# Design review: a minibinder against a DUF469 protein

The target was a DUF469 domain-containing protein from Alteromonadales. Its binding site comprised an exposed strand edge, an acidic helix beside it, and a sheet face bordered by loops.

Target sequence: MKIEQTVKRNRRLRKKLYVGEFTIYGFEASMSFSDIDEDILDTFLDEMVDFVEARNLLISFGGGTDALNAFVCSSDRYGSASDDDRDALSTWLKTKSFIKDIDIDALVDANYAF

Starting design, an 89-residue minibinder: MEELKKKLRELVKKAEAKGAKVEALLIDDGKVVRFPIESDEDDSDIKRFIKELKERLERPPTLKFKDSNDKELIRIAVYLIMEIRKALQ

Folding the sequences together gives this model.
Amino acid sequence: MKIEQTVKRNRRLRKKLYVGEFTIYGFEASMSFSDIDEDILDTFLDEMVDFVEARNLLISFGGGTDALNAFVCSSDRYGSASDDDRDALSTWLKTKSFIKDIDIDALVDANYAF
Amino acid sequence: MEELKKKLRELVKKAEAKGAKVEALLIDDGKVVRFPIESDEDDSDIKRFIKELKERLERPPTLKFKDSNDKELIRIAVYLIMEIRKALQ
């Protein structure tokens, strides 16, 4: 109780902790691939990095030629990814014929919803 | 920067224990430049990557895990990228 009230009235502390009005949001993305090799995968991953960069987003990802998981958030220290970003990524992924399944999760707290 | 090196070392070791290979991706003049990062006693790859960050950065790097799609690793990597972003901004 008392700690929460201190955080609520202290803007600098809220900013330092990424809470309240300084909460930042990101989203998970998952996808599977059909019949691709490492060269196609590497080209696609480079394109995906370019795509998120163009939208002022950052990304971390892991996987291989069968599937990929990723987390996306804003490149701005106090910015958030948006539902428009989720829709744009989903639409872009759907242009790739080798992607079988796409799952773009709802926005979550990038720091505390783990 | 010393705390950043420690966190990166911890992430790389955790990834390697799970069978993953870590690669950092930087955009340099519109092109993706790749930095494989392996653990060793001297932190050679980590030191080289930190030097390249200081010299090249207009934006945060991407961290990639080959041979693992572990969501925990991916989220820890995002935290680290956000710490790198803080140091740059």

All structures and outcomes came from a predictive model, and none was measured in the lab.

In the starting complex, the binder's third strand paired with the backbone of target F61 and G63. Its first two strands faced the acidic helix around target D46 and E53, and its third helix lay across the sheet near target F71. Each step mutated the working design, meaning the best one so far. Residues below are the binder's unless marked as the target's.

## The third helix and positions beyond it

Step 1 made R75→A in the third helix. The arginine had formed a salt bridge with target E28, rested against target F71 and F114, and hydrogen-bonded to the backbone of target D109, A110 and A113. The variant ranked far lower. Alanine retained only the contact with target F114, probably because a methyl group could neither span the gap nor donate hydrogen bonds.

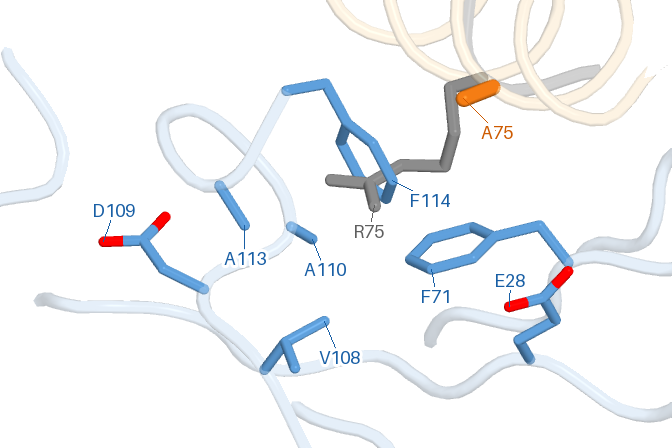
R75→A near target E28, F71, A110 and F114, with the old side chain in gray, the new one in orange and target residues in blue. Dashes in these pictures mark polar contacts in a single prediction; the description keeps to bonds found in a majority of the models.

Step 2 combined V32→N/R75→F/V78→L. Besides the contacts of R75, this involved V32, which lay against target D46, and V78, which sat on target S60 and F71. By the model, the result was far less likely to bind. It could not be placed on the target reliably, so its contacts were unknown. Loss of the arginine was a plausible cause given step 1, though the other mutations may have contributed.

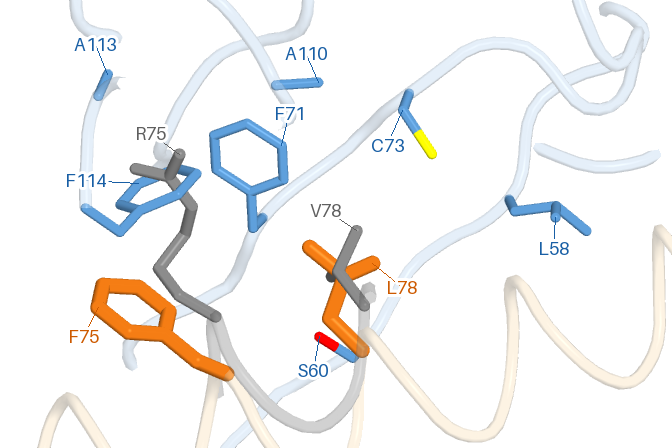
R75→F/V78→L with target S60, F71, C73 and F114.

Step 3 tried K5→E on the first helix, where the lysine had no lasting contact with the target. The ranking was essentially unchanged, and the mutation was not kept. Glutamate made no lasting contact either, suggesting that this position was too remote for its charge to matter.

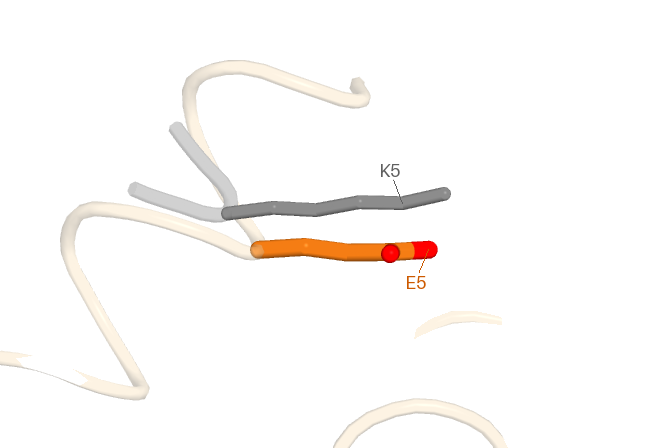
K5→E, with no target residue near enough to be drawn.

Step 4 made R75→I, replacing the arginine that linked target E28, F71 and the segment around target A110. This was a far poorer predicted binder. Isoleucine found no stable partner and the binder shifted, separating R34 from target D46 and costing the packing of R59 on target E53 and T62 on target I59. Hydrophobic bulk apparently could not replace arginine's reach, charge and hydrogen bonds.

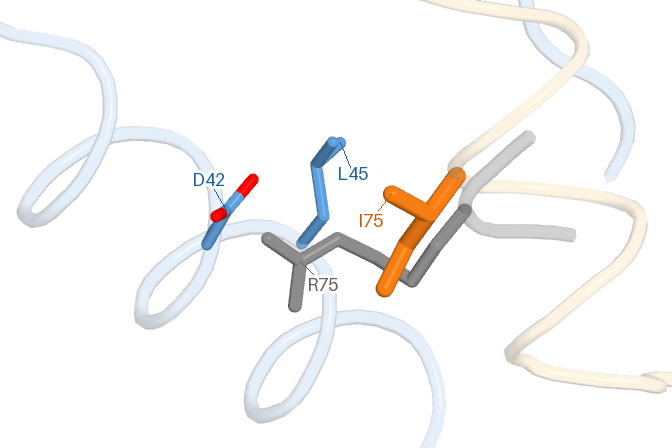
R75→I, with the old binder laid onto the new pose and target D42 and L45 drawn.

Step 5 introduced N69→E/E72→R/K86→L. Binder N69, in the loop before the third helix, had touched target N69 and made a backbone hydrogen bond to it. E72 had no regular partner, and K86 lay against target R77. The design ranked lower. E69 kept the hydrogen bond but lost the packing, R72 reached target F114, L86 stayed on target R77, and M82 gained target L58. Poorer loop packing may have outweighed the gains, but no mutation was tested alone.

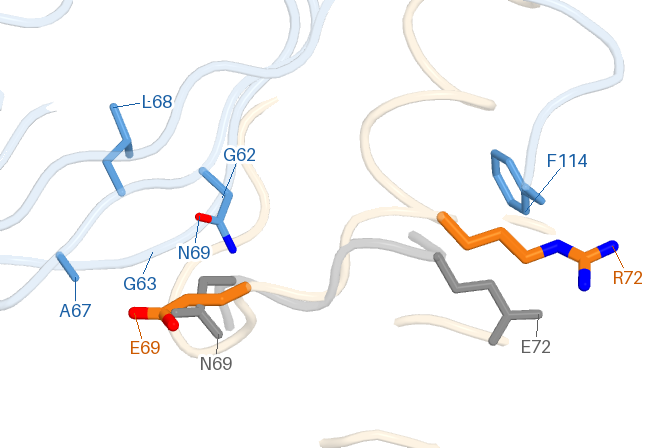
N69→E/E72→R with target A67, L68, N69 and F114.

Step 6 placed R85→Y near the end of the third helix, where the arginine had hydrogen-bonded to the backbone of target S75. The variant ranked far lower, leaving the starting sequence as the working design. Tyrosine held no steady contact, and the backbone bond from L63 to target S60 also disappeared. The arginine may have tethered the helix end in a way that helped seat the strand.

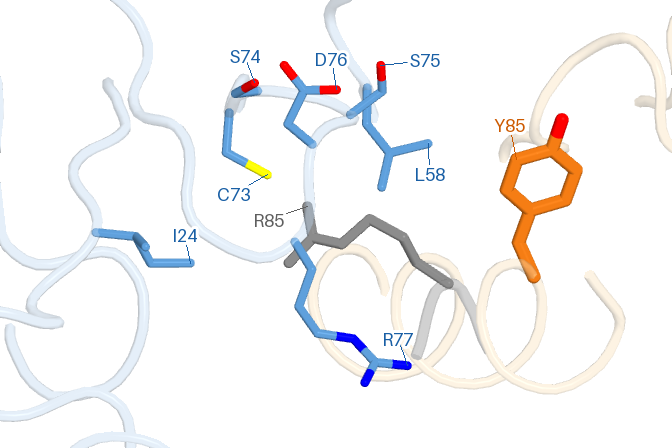
R85→Y beside target S74, S75, D76 and R77.

## The acidic helix and the strand edge

Step 7 made I27→R on the first strand, where isoleucine had rested against target V49 and E53. The result was a better predicted binder and became the working design. R27 formed salt bridges with target D50 and E53. A long, positive side chain probably suited this acidic surface better than a short hydrophobic one.

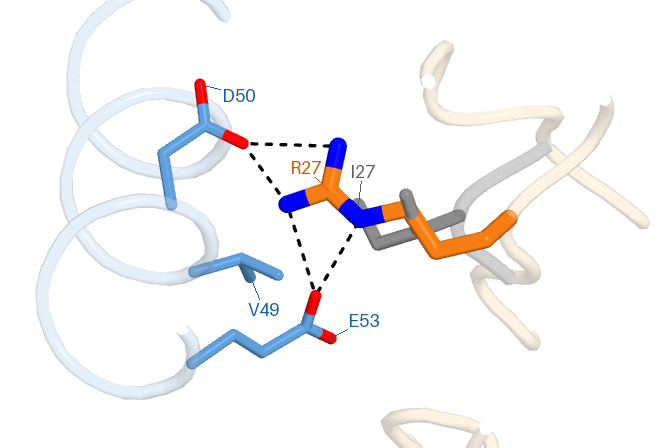
I27→R facing target V49, D50 and E53.

Step 8 tested R59→K in the loop before the third strand. The arginine had both packed against target E53 and formed a salt bridge with it. The variant ranked about level, so R59 stayed. Lysine preserved the packing without the salt bridge, which suggested that this ion pair added little.

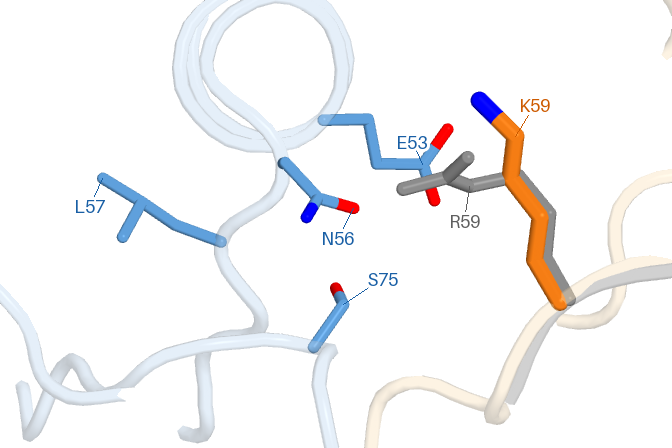
R59→K near target E53, N56 and L57.

Step 9 paired V32→R/N69→M. V32 had only grazed target D46, while binder N69 had its packing and backbone bond with target N69. The model judged this design more likely to bind, and both mutations were carried forward. R32 lay against target D46, and M69 kept the backbone bond while spreading over target A67, L68 and N69. Elsewhere, M82 gained target L58, while I74 lost a backbone bond to target S60 and R85 its packing on target S75. Methionine's broader coverage was a plausible reason, although R32 could have shared the credit.

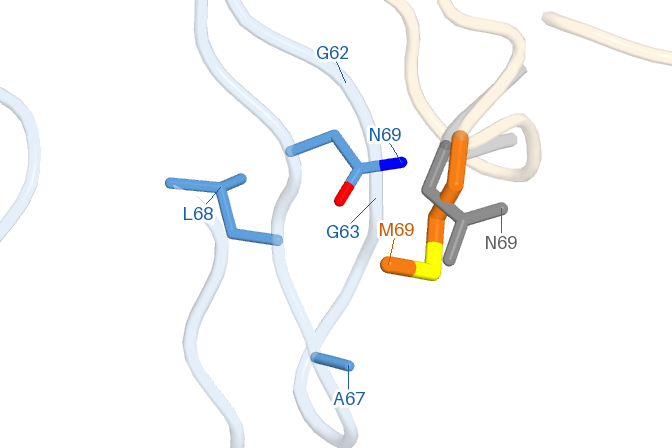
N69→M alongside target A67, L68 and N69.

Step 10 made R32→V/K64→L. R32 had touched target D46, and K64, on the third strand, had formed a salt bridge with target D42 while lying over target L45 and F61. Predicted binding hardly changed, and the pair was set aside. V32 touched target D42 and D46, and L64 met target F61 and G62. L25 gained target L45, R27 gained a salt bridge to target D46, and R34 traded contacts at target D42 and D46 for a bridge to target E38. These exchanges seemed to cancel.

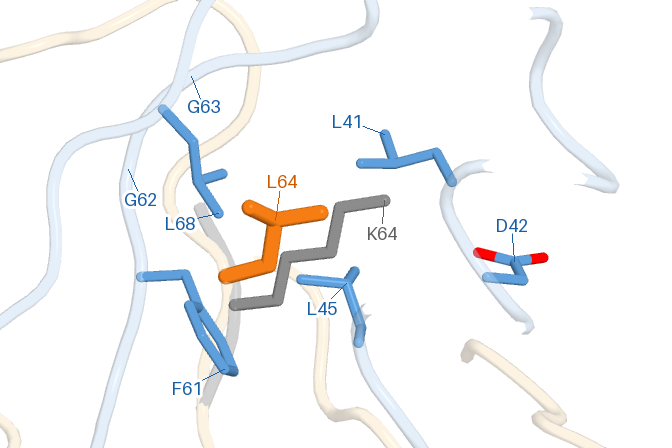
K64→L among target D42, L45, F61 and G62.

Step 11 shortened a first-strand side chain with L25→V. The leucine had leaned on target F61. The variant ranked about the same and was not adopted. Valine fell short of the target, and M82 lost target L58, so neither contact appeared essential in this background.

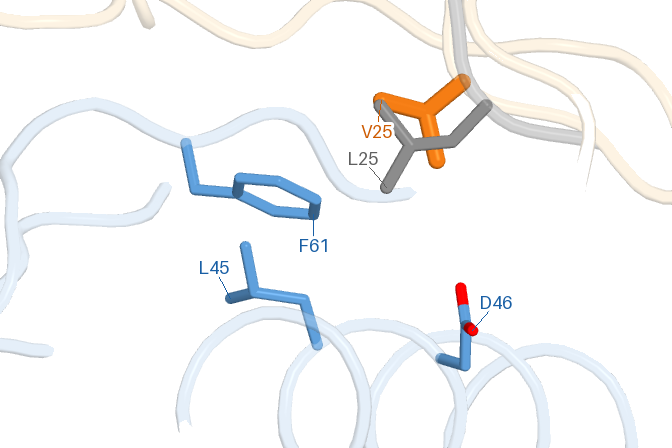
L25→V with target L45, D46 and F61.

Step 12 tried R32→V/K64→L/K86→E. R32 had contacted target D46, and K64 target D42, L45 and F61. K86 had hydrogen-bonded to target Y18 and rested on target R77. The design was about as likely to bind, by the model, and the working design stood. The rearrangements of step 10 recurred, and E86 formed a salt bridge with target R77 but lacked the bond to target Y18. That was apparently an even trade.

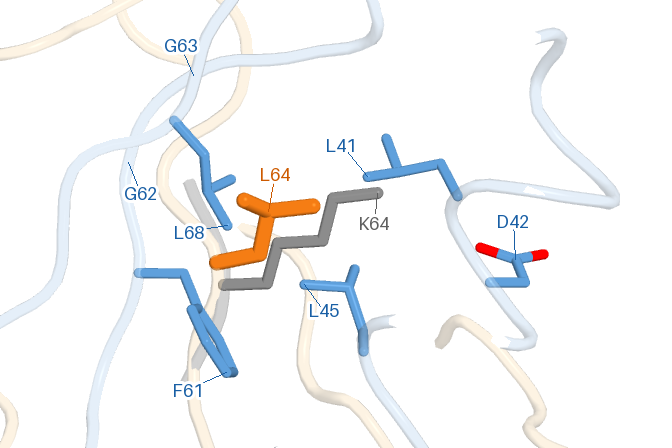
K64→L with target L41, D42, L45 and F61.

Step 13 combined V12→I/T62→Y/M82→I. V12 had no persistent target contact, T62 hydrogen-bonded to the backbone of target I59, and M82 touched target L58 and C73. A poorer predicted binder resulted. I12 remained out of contact and I82 kept methionine's partners. Y62 gave up the bond to target I59, instead bonding to target D46 and packing against target V49 and F61. R32 gained target D42, but R34 and D67 lost bonds to the backbone of target D42 and G63, respectively. The bulky tyrosine may have disturbed strand pairing, though its effect was not isolated.

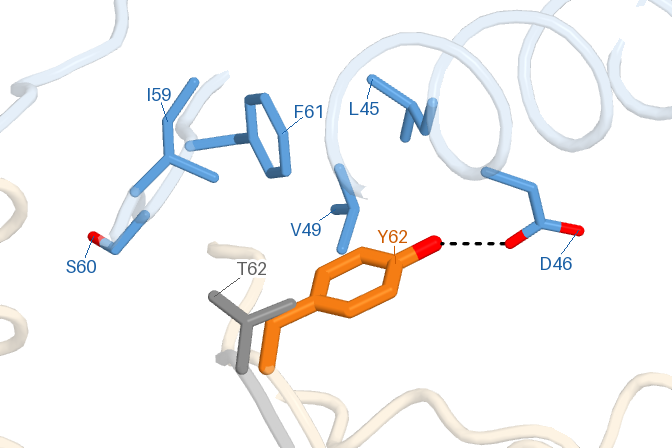
T62→Y near target D46, V49, I59 and F61.

## The loops and flanks of the paired strand

Step 14 made P60→D in the loop leading into the third strand, where proline had only brushed target E53 and L58. The design ranked far lower. Aspartate made no lasting contact and the binder moved, with R34 losing contacts at target D42 and M69 its backbone bond to target N69. Proline's faint contacts did not explain so large an effect. Its rigidity may have shaped the loop, or the acidic helix may have repelled the new charge.

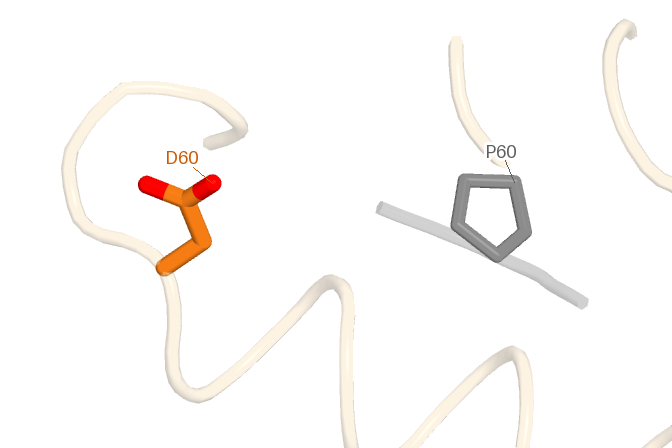
P60→D, with the old binder laid onto the new pose and no target residue close enough to be drawn.

Step 15 introduced R32→V/K64→L/Y79→L. R32 had lain on target D46 and K64 on target D42, L45 and F61, while Y79 on the third helix had scarcely reached target N111. This combination ranked higher and became the working design. The changes seen in step 10 returned, and L79 settled against target A110 and N111. Because the other two mutations had been neutral as a pair, the comparison pointed to Y79→L, at least in their company. Leucine probably fitted against this target loop more closely than the aromatic ring had.

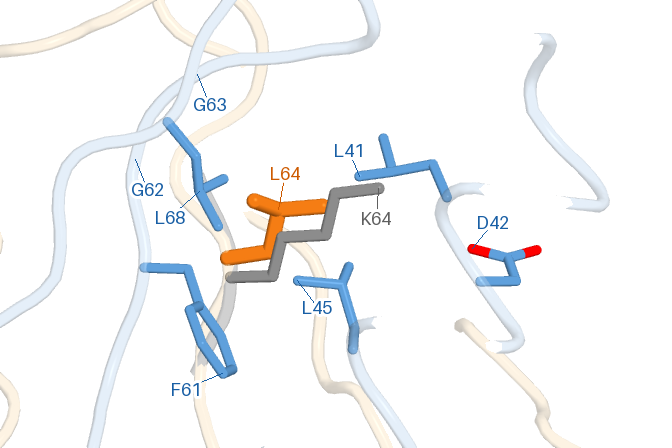
K64→L beside target L45, F61, G62 and G63.

Step 16 made P60→R/L64→V/M69→V. P60 had touched target E53, L64 had covered target F61 and G62, and M69 had stretched across target A67, L68 and N69. The model rated the variant far less likely to bind. R60 had no stable partner, V64 kept only target F61, and V69 merely skimmed target G62 and N69. R59 also lost a salt bridge to target D50. Both the shorter side chains and the loss of proline were plausible causes, and they could not be separated.

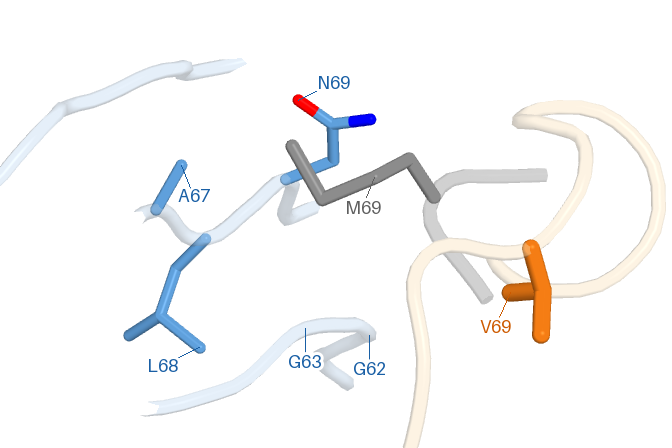
M69→V with target G62, A67, L68 and N69.

Step 17 removed positive charge with R59→F/K66→Q. In the working design, R59 formed salt bridges with target D46 and D50 and touched target V49, while K66 paired with target E38. The variant ranked lower. F59 lay against target E53, and Q66 only grazed target G63. K71 gained target N69, and V32 lost target D42. Losing the salt bridges to the acidic helix was the likely cost, though each mutation's share was unknown.

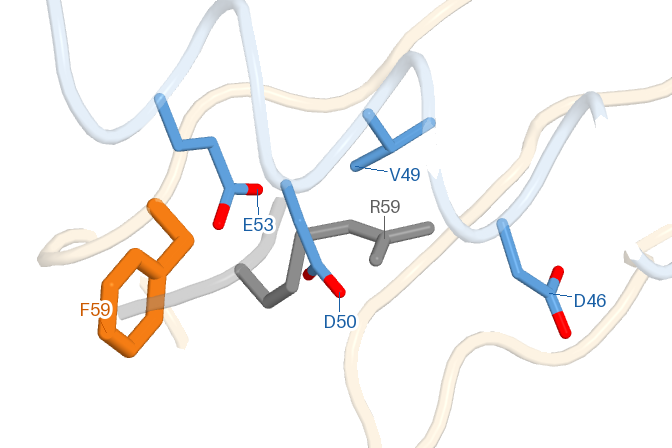
R59→F facing target D46, V49, D50 and E53.

Step 18 tested M82→L on the third helix, where methionine had contacted target L58 and R77. There was no appreciable change in rank, so M82 was retained. Leucine kept both partners and added target S75, suggesting that either hydrophobic side chain could fill this space.

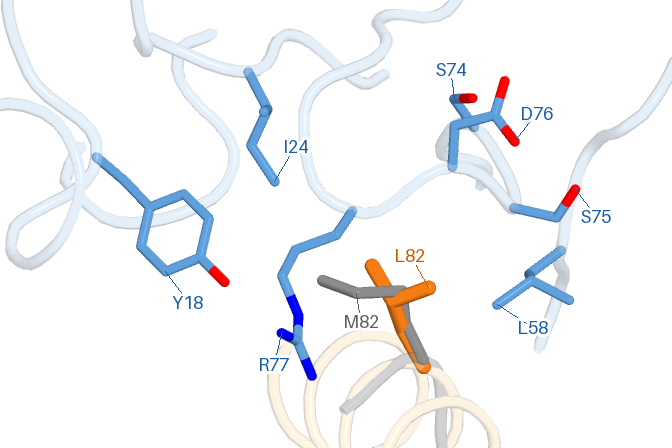
M82→L among target L58, S75 and R77.

Step 19 combined L25→V/R27→D/L64→K. L25 had rested on target L45 and F61, R27 had formed salt bridges with target D46 and D50, and L64 had touched target F61 and G62. The result was a far poorer predicted binder and was dropped. No dependable pose emerged from which to read contacts. V25 and K64 had been tolerated together in step 11, so suspicion fell on placing D27 opposite an acidic surface, although the background differed.

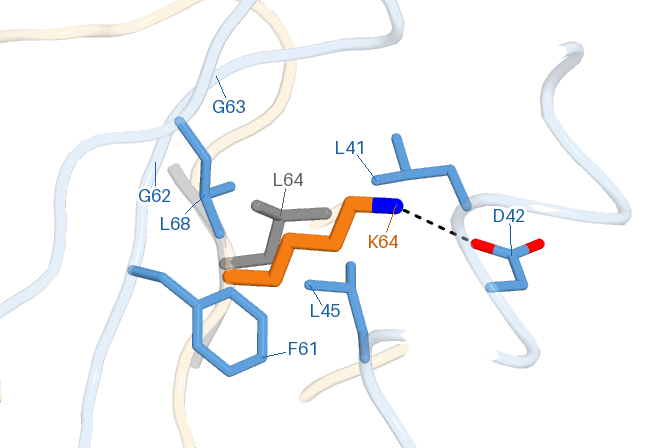
L64→K with target D42, L45, F61 and G62.

## The interface as a whole

The best design overall came from step 15 and ranked far higher than the start. It carried I27→R/K64→L/N69→M/Y79→L, with position 32 back at valine, and its interface was predicted with confidence.

Final sequence: MEELKKKLRELVKKAEAKGAKVEALLRDDGKVVRFPIESDEDDSDIKRFIKELKERLERPPTLLFKDSMDKELIRIAVLLIMEIRKALQ

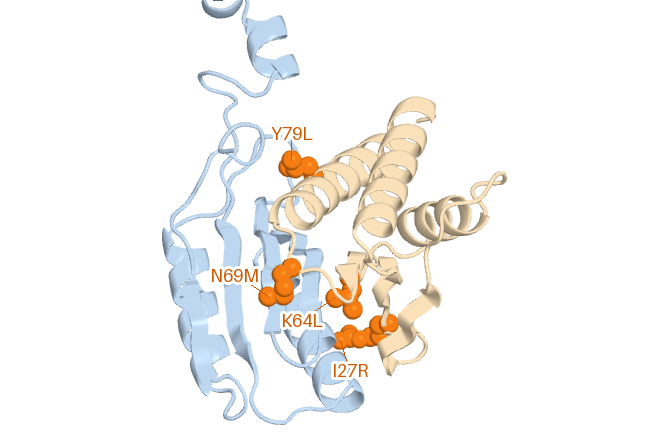
The whole final complex, with the target in pale blue, the binder in pale orange and side chains that differ from the start as orange spheres.

The predictions favored a binder whose third strand and following loop paired with the backbone of target F61 and G63, while hydrophobic I74 and V78 covered the sheet around target F71. On the third helix, they favored arginine at 75 and 85, where every replacement tried ranked far lower, and leucine over tyrosine at 79. Toward the acidic helix they favored positive side chains, most clearly R27, with R59 and K66 supported as a pair. Proline was preferred at 60, while the case for a long, flexible methionine at 69 and a small threonine at 62 rested on combined mutations.

Positions 5, 25, 64, 82 and 86 each tolerated some substitution. The changes to avoid, by the model, were replacing R75, R85 or P60, and stripping positive charge from the face opposite the target's acidic helix or adding negative charge there.